Client: My target is a bacterial YozE SAM-like domain-containing protein, and my binder is a nanobody.

Target sequence: MNFYEWMIGKYYGKDTPRGDLAGDMKHEEEGFPKDGDRQRILDYLDGMFACDECIALFKRCWRDYEKAVPDEGK

Starting nanobody: QVQLVESGGGLAQAGGSLRLSCAASGRTSSLRAMAWFRQPPGKEREFVAAGSWSSDSTYYADSVKGRFTISRDNAKNTVYLQMNSLKPEDTAVYYCAAGRSFLMRLPRNYDYWGQGTQVTVSS

Structure prediction before any mutation:
């Protein structure tokens, strides 16, 4: 399970900051990196004008993802 | 629900200036971002500028950076786009957008849109 799938499955549709991020990711499903490379996701977010709050949120979500899906957390 | 009303569009000469306004009303307390997009004749809607509500950060498309400035007046719930050094390429319908977007560049991430205001820049 890649980070995209994990975020969508866990947070999509929730009325929380993580749900908002998952919603944004779902809108850009074809363009969002799905290869498990944390830095590629960070570069993508920068190119999409993600704010500092979004970057901090992503970093927290990534840490939780790695704990939940250790075989996929590259 | 949020309603957005743009104003300030019109005709300008190349090198001139215009100031667009976008007044927001309704349940605005949940908004994270407001942005300006534009749709040039025969082209897709494209990003112009955005402002984060929470961090005072602003973002600009490369084509307008240094010429356009986004700002806000919290007392009036209004966002402005000051457009200086206008070019014929800036001719478009300009749309105000708002939402809870984290990815501010992308129009799909905005839930609320204004009606659009025409900007025409003659050479």
């Amino acid at each position: 399970m890649n980070f995209y799938e994990w975020m969508i499955g866990k947070y999509y549709g929730k009325d929380t900051p993580r749900g908002d991020l998952a919603g944004d990711m779902k809108h850009e499903e074809e363009g969002f990196p799905k290869d498990g490379d944390r830095q590629r996701i960070l570069d993508y977010l920068d190119g999409m004008f993600a704010c500092d709050e979004c970057i901090a949120l992503f970093k927290r979500c990534w840490r939780d993802y790695e704990k939940a899906v250790p075989d996929e957390g590259k | 629900q949020v309603q957005l009303v743009e104003s300030g569009g019109g005709l300008a000469q190349a090198g001139g200036s215009l100031r667009l306004s976008c007044a927001a009303s309704g349940r605005t307390s949940s908004l994270r971002a407001m942005a300006w997009f534009r749709q040039p004749p025969g082209k897709e809607r494209e990003f112009v500028a955005a402002g984060s509500w929470s961090s005072d950060s602003t973002y600009y498309a490369d084509s307008v950076k240094g010429r356009f400035t986004i700002s806000r007046d919290n007392a009036k719930n209004t966002v402005y786009l000051q457009m200086n050094s206008l070019k014929p390429e800036d001719t478009a319908v300009y749309y105000c957008a708002a939402g809870r977007s984290f990815l501010m560049r992308l129009p799909r991430n905005y839930d609320y849109w204004g009606q659009g205001t025409q900007v025409t820049v003659s050479s």

What is the site like?

Consultant: It is mostly helical, with acidic target residues (Asp20, Asp24, Glu28, Asp52, Glu53) around a hydrophobic patch that includes Leu21, Met48 and the loop from Phe49 to Cys51. Numbering is sequential along each chain, with no antibody scheme. All structures and outcomes here are computed rather than measured.

Client: Up, down or flat: binding after Ser57Asn, in CDR2?

Consultant: Up, by prediction. The serine has no lasting contact, whereas asparagine rests against target Cys51 and Asp52 and hydrogen-bonds to the latter's side chain and backbone. Binder Tyr59 and Leu103 also pick up target Ala50. This becomes the best design so far, and each mutant is built on and compared with whichever design holds that place.

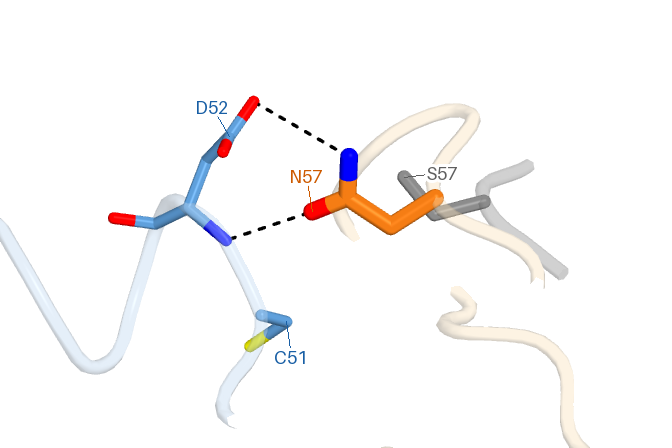
Ser57Asn beside target Cys51 and Asp52, with the old side chain gray, the new one orange and target residues blue. Here and below, any dashes link polar atoms that lie close in one sampled model; the text counts only contacts that most of the models share.

Client: Should I prioritize Tyr59Val, also in CDR2?

Consultant: No, predicted binding falls. Valine still touches target Phe49, but has no hydroxyl to keep tyrosine's hydrogen bond to the target's Ala50 backbone.

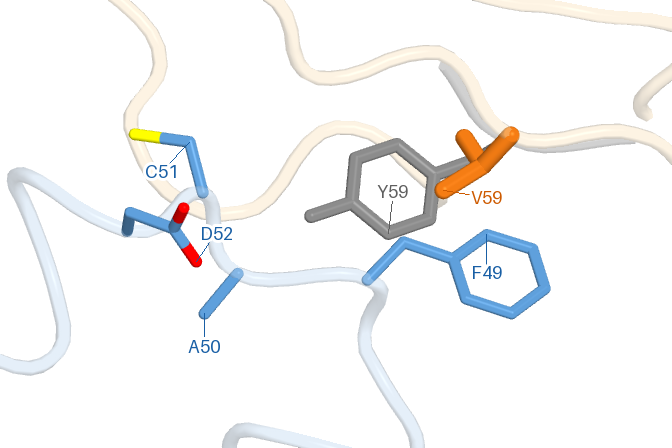
Tyr59Val with target Phe49, Ala50, Cys51 and Asp52.

Client: Does binding get worse or better with Arg32Ser, in CDR1?

Consultant: Much worse, the predictions say. Arginine forms salt bridges with target Asp20 and Glu53, while the short, neutral serine reaches neither. Binder Asn57 also loses part of its hold. This acidic spot appears to need a long, positive side chain.

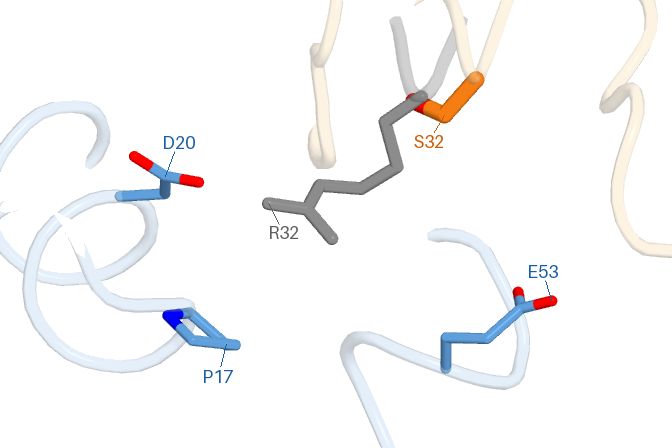
Arg32Ser with target Pro17, Asp20 and Glu53.

Client: True or false: Ser52Arg, in CDR2, would cost some binding.

Consultant: True, and the predicted loss is large. Serine only grazes target Cys51; arginine leans on it and pairs with target Glu53. However, binder Arg32 loses its own bridge to Glu53, and binder Asn57 slips off Cys51. The bulky newcomer probably displaces useful contacts.

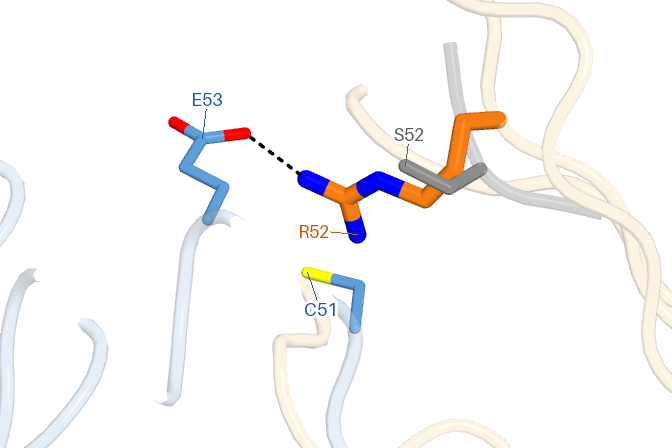
Ser52Arg with target Cys51 and Glu53.

Client: Is Phe102Ile, in CDR3, likely to make the binder stickier?

Consultant: No, predicted binding is about unchanged. Isoleucine keeps target Asp20, Leu21 and Cys54 and the backbone hydrogen bond to Asp24, but gives up the ring's reach to Pro17, Glu53 and Leu57. The retained contacts may be enough. Phenylalanine stays.

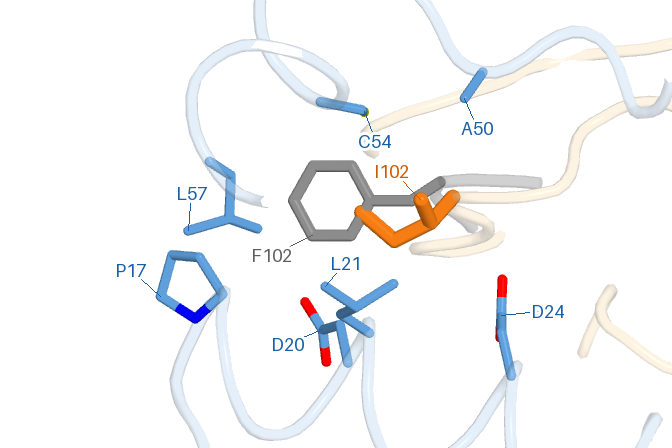
Phe102Ile with target Pro17, Asp20, Leu21, Asp24, Cys54 and Leu57.

Client: Up, down or flat after Asn57Arg?

Consultant: Down, as modelled. Arginine makes a salt bridge with target Asp52 but gives up asparagine's hydrogen bonds and close fit against Cys51 and Asp52. Opposite charge alone seems a poor substitute.

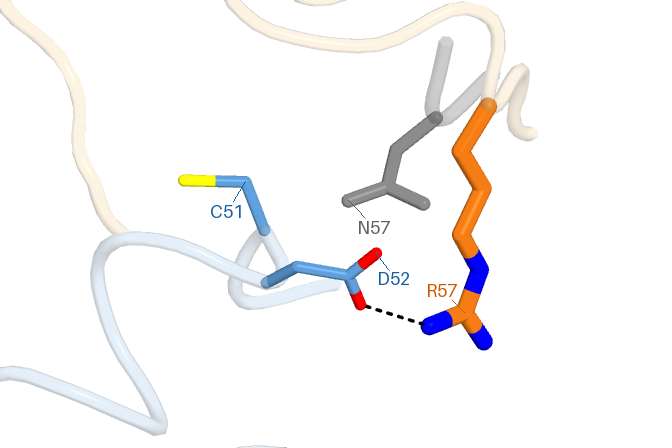
Asn57Arg with target Cys51 and Asp52.

Client: Should I prioritize Asn57Asp?

Consultant: No, binding is expected to fall. Aspartate has nearly asparagine's shape, but lacks its hydrogen-donating amide and puts a negative charge next to target Asp52, which probably repels it.

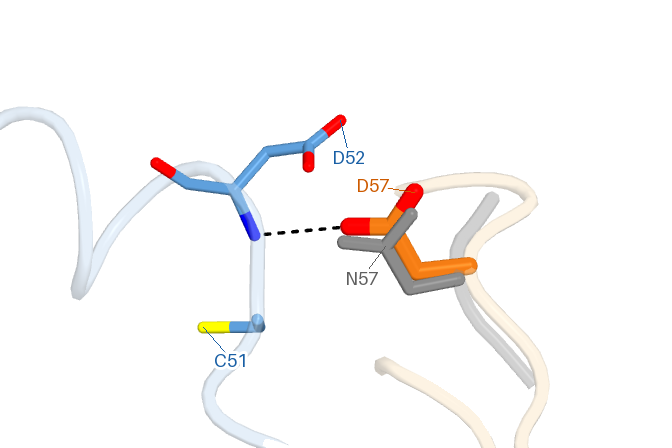
Asn57Asp with target Cys51 and Asp52.

Client: Worse or better with Arg108Lys, in CDR3?

Consultant: Most likely neither, going by the prediction. Lysine still lies against target His27 and bonds to it through the binder's backbone. Arginine's hydrogen bond to the His27 backbone and its salt bridge with target Glu28 disappear, apparently at little cost. Arginine stays.

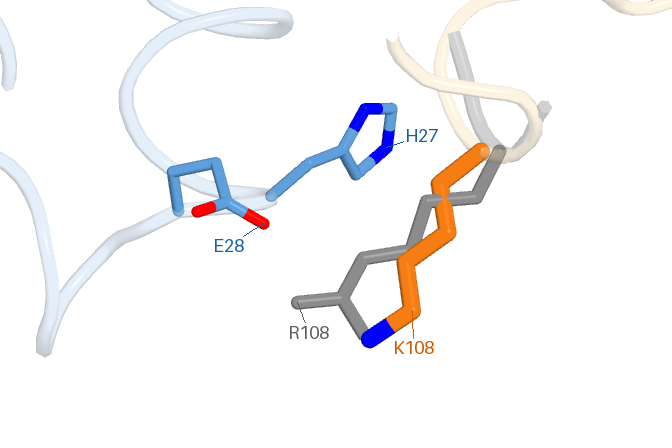
Arg108Lys with target His27 and Glu28.

Client: True or false: Leu103Gln, in CDR3, would cost some binding.

Consultant: True, with a steep predicted drop. Leucine nestles against target Asp24, Met48 and Ala50. Glutamine keeps the first two and the backbone bond to Asp24, and trades Ala50 for Leu45. A polar amide is probably ill suited to such oily surroundings.

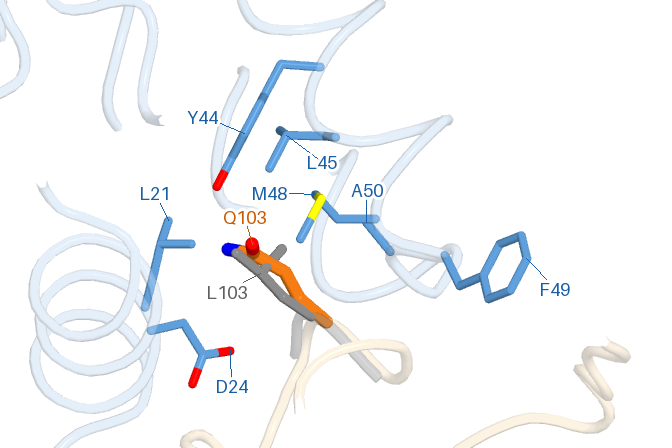
Leu103Gln with target Asp24, Leu45, Met48 and Ala50.

Client: Is Asn109Gly, in CDR3, likely to make it stickier?

Consultant: No, it is predicted to be less sticky. Asparagine touches target Asp24 and hydrogen-bonds to His27, whereas glycine only brushes Asp24. Binder Leu103 also loses its backbone bond to Asp24, so a side chain here may help steady the loop.

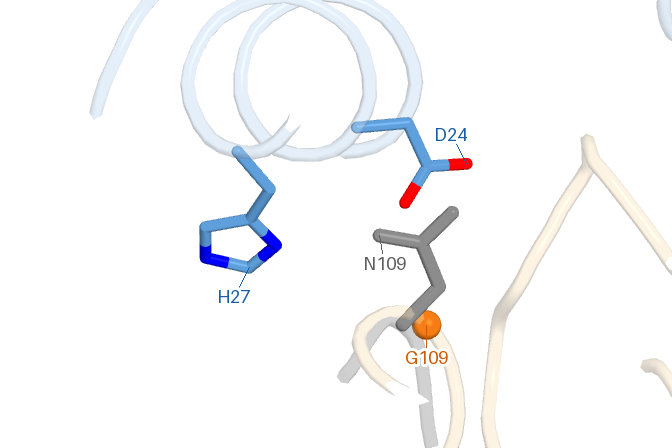
Asn109Gly with target Asp24 and His27.

Client: Up, down or flat after Tyr59Ile?

Consultant: Far down in the prediction, though the complex is too uncertain for its contacts to be read. Like valine, isoleucine cannot supply tyrosine's hydrogen bond to target Ala50, but why it fares worse than valine is unclear.

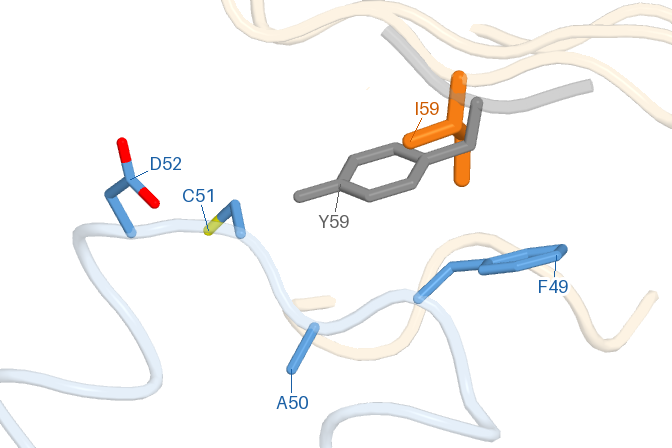
Tyr59Ile with target Phe49, Ala50, Cys51 and Asp52.

Client: Should I prioritize Leu103Ala?

Consultant: No, computed binding falls sharply. Alanine preserves the backbone bond to target Asp24 but loses leucine's packing against Asp24, Met48 and Ala50. Taken with glutamine, this suggests the position needs both bulk and hydrophobicity.

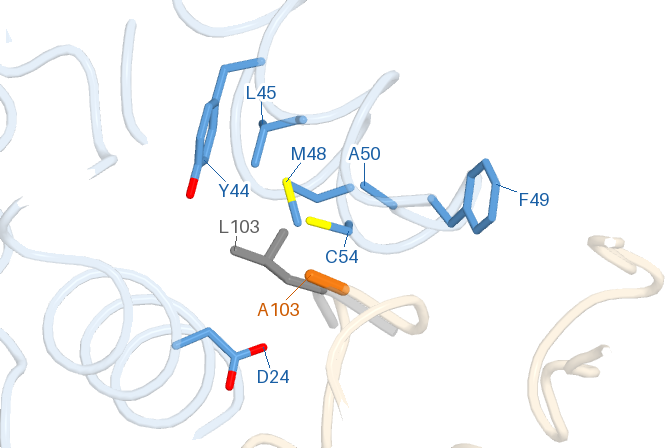
Leu103Ala with target Asp24, Met48 and Ala50.

Client: Worse or better with Asn57Val?

Consultant: Worse, by prediction. Valine's side chain cannot hydrogen-bond, and it lets go of target Cys51 and Asp52. Serine, arginine, aspartate and valine all trail asparagine, which points to a compact, neutral amide as the fit here.

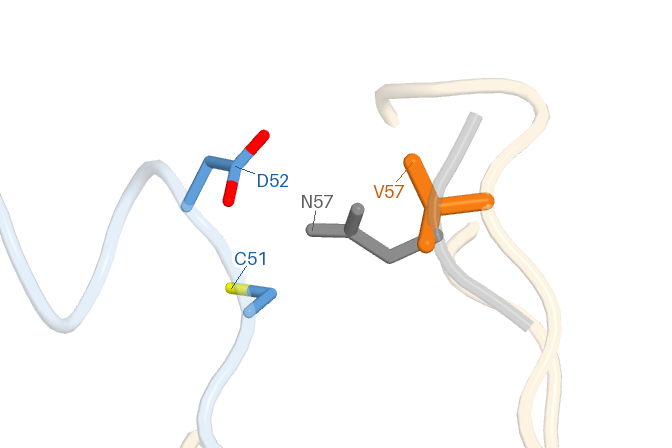
Asn57Val with target Cys51 and Asp52.

Client: True or false: Asn109His would cost some binding.

Consultant: False, it is predicted to gain. Histidine exchanges target Asp24 and His27 for a hydrogen bond to Glu28 and contact with Met48, plausibly because its ring offers both polar atoms and a flat face. Elsewhere, binder Ser55 bonds to the target's Glu53 backbone and binder Ser101 to target Asp24, while binder Arg100 loses its bridge to target Asp15. The gain may therefore be spread across the interface. This is now the best design so far, carrying Ser57Asn/Asn109His.

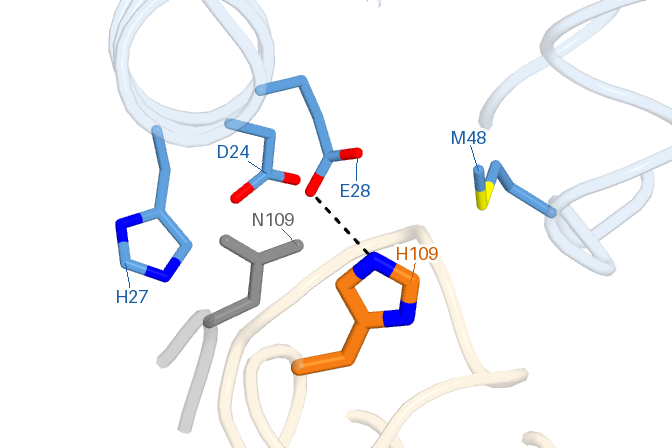
Asn109His with target Asp24, His27, Glu28 and Met48.

Client: Is Arg108Pro likely to make it stickier?

Consultant: No, less sticky in the prediction. Proline still touches target His27 but loses the backbone hydrogen bond to it and the bridge to Glu28. Lysine dropped that bridge harmlessly in the earlier design, so proline's missing backbone NH, or its rigidity, is the likelier cause.

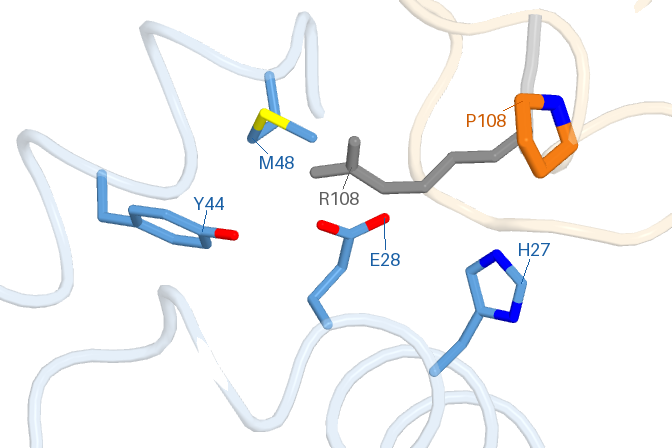
Arg108Pro with target His27, Glu28, Tyr44 and Met48.

Client: Up, down or flat after Phe102Tyr?

Consultant: Up, as computed, so the swap is kept. Like phenylalanine, tyrosine sits against target Asp20, Leu21, Glu53, Cys54 and Leu57, with backbone bonds to Asp24 and Cys51. The unchanged contacts don't explain the gain.

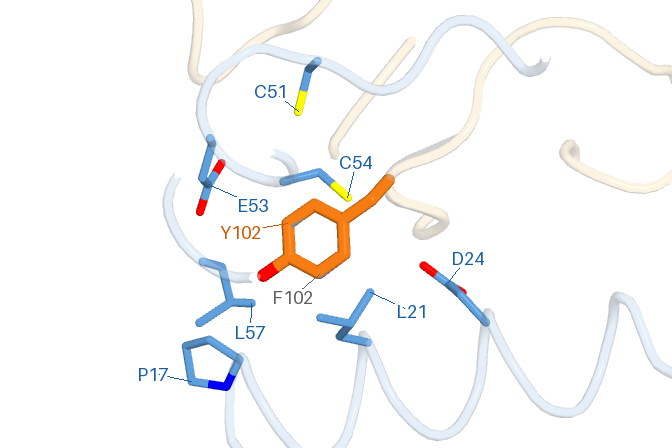
Phe102Tyr with target Leu21, Asp24, Cys51, Glu53, Cys54 and Leu57.

Client: Which design is best overall?

Consultant: Ser57Asn/Phe102Tyr/Asn109His, which is predicted to bind far better than the start and has a confidently modelled interface.

Its sequence: QVQLVESGGGLAQAGGSLRLSCAASGRTSSLRAMAWFRQPPGKEREFVAAGSWSSDNTYYADSVKGRFTISRDNAKNTVYLQMNSLKPEDTAVYYCAAGRSYLMRLPRHYDYWGQGTQVTVSS

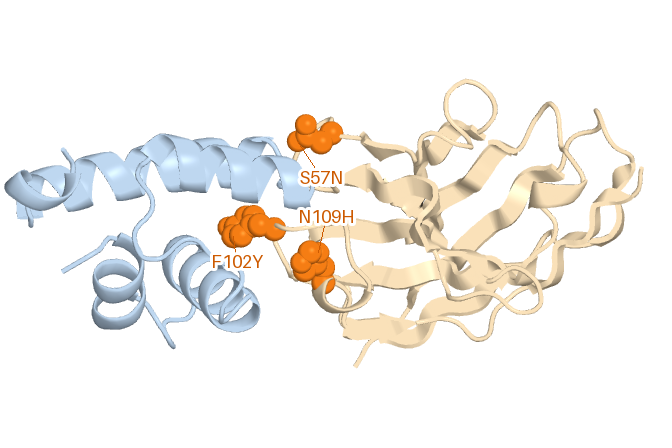
The final complex, with the target pale blue, the binder pale orange and the side chains that differ from the start as orange spheres.

Client: So what does this target want from a binder?

Consultant: The predictions favor a hydrophobic CDR3 center with well-placed polar partners around it. On the binder, that means leucine at 103 against target Met48 and Ala50, and a large side chain at 102, preferably tyrosine, against target Leu21, Cys54 and Leu57. Binder Met104 and Arg105 add backbone bonds to target Met48, though neither is varied here.

Around that center, they favor arginine at 32 for target Asp20, asparagine at 57 for Asp52, tyrosine at 59 for Phe49 and Ala50, and histidine at 109 for Glu28 and Met48. Position 108 accepts arginine or lysine.

They disfavor a small or polar residue at 103, serine at 32, valine or isoleucine at 59, a charge or valine at 57, proline at 108 and glycine at 109. Acidic as the site is, extra arginine at 52 or 57 lowers predicted binding, apparently because it costs better-fitting contacts.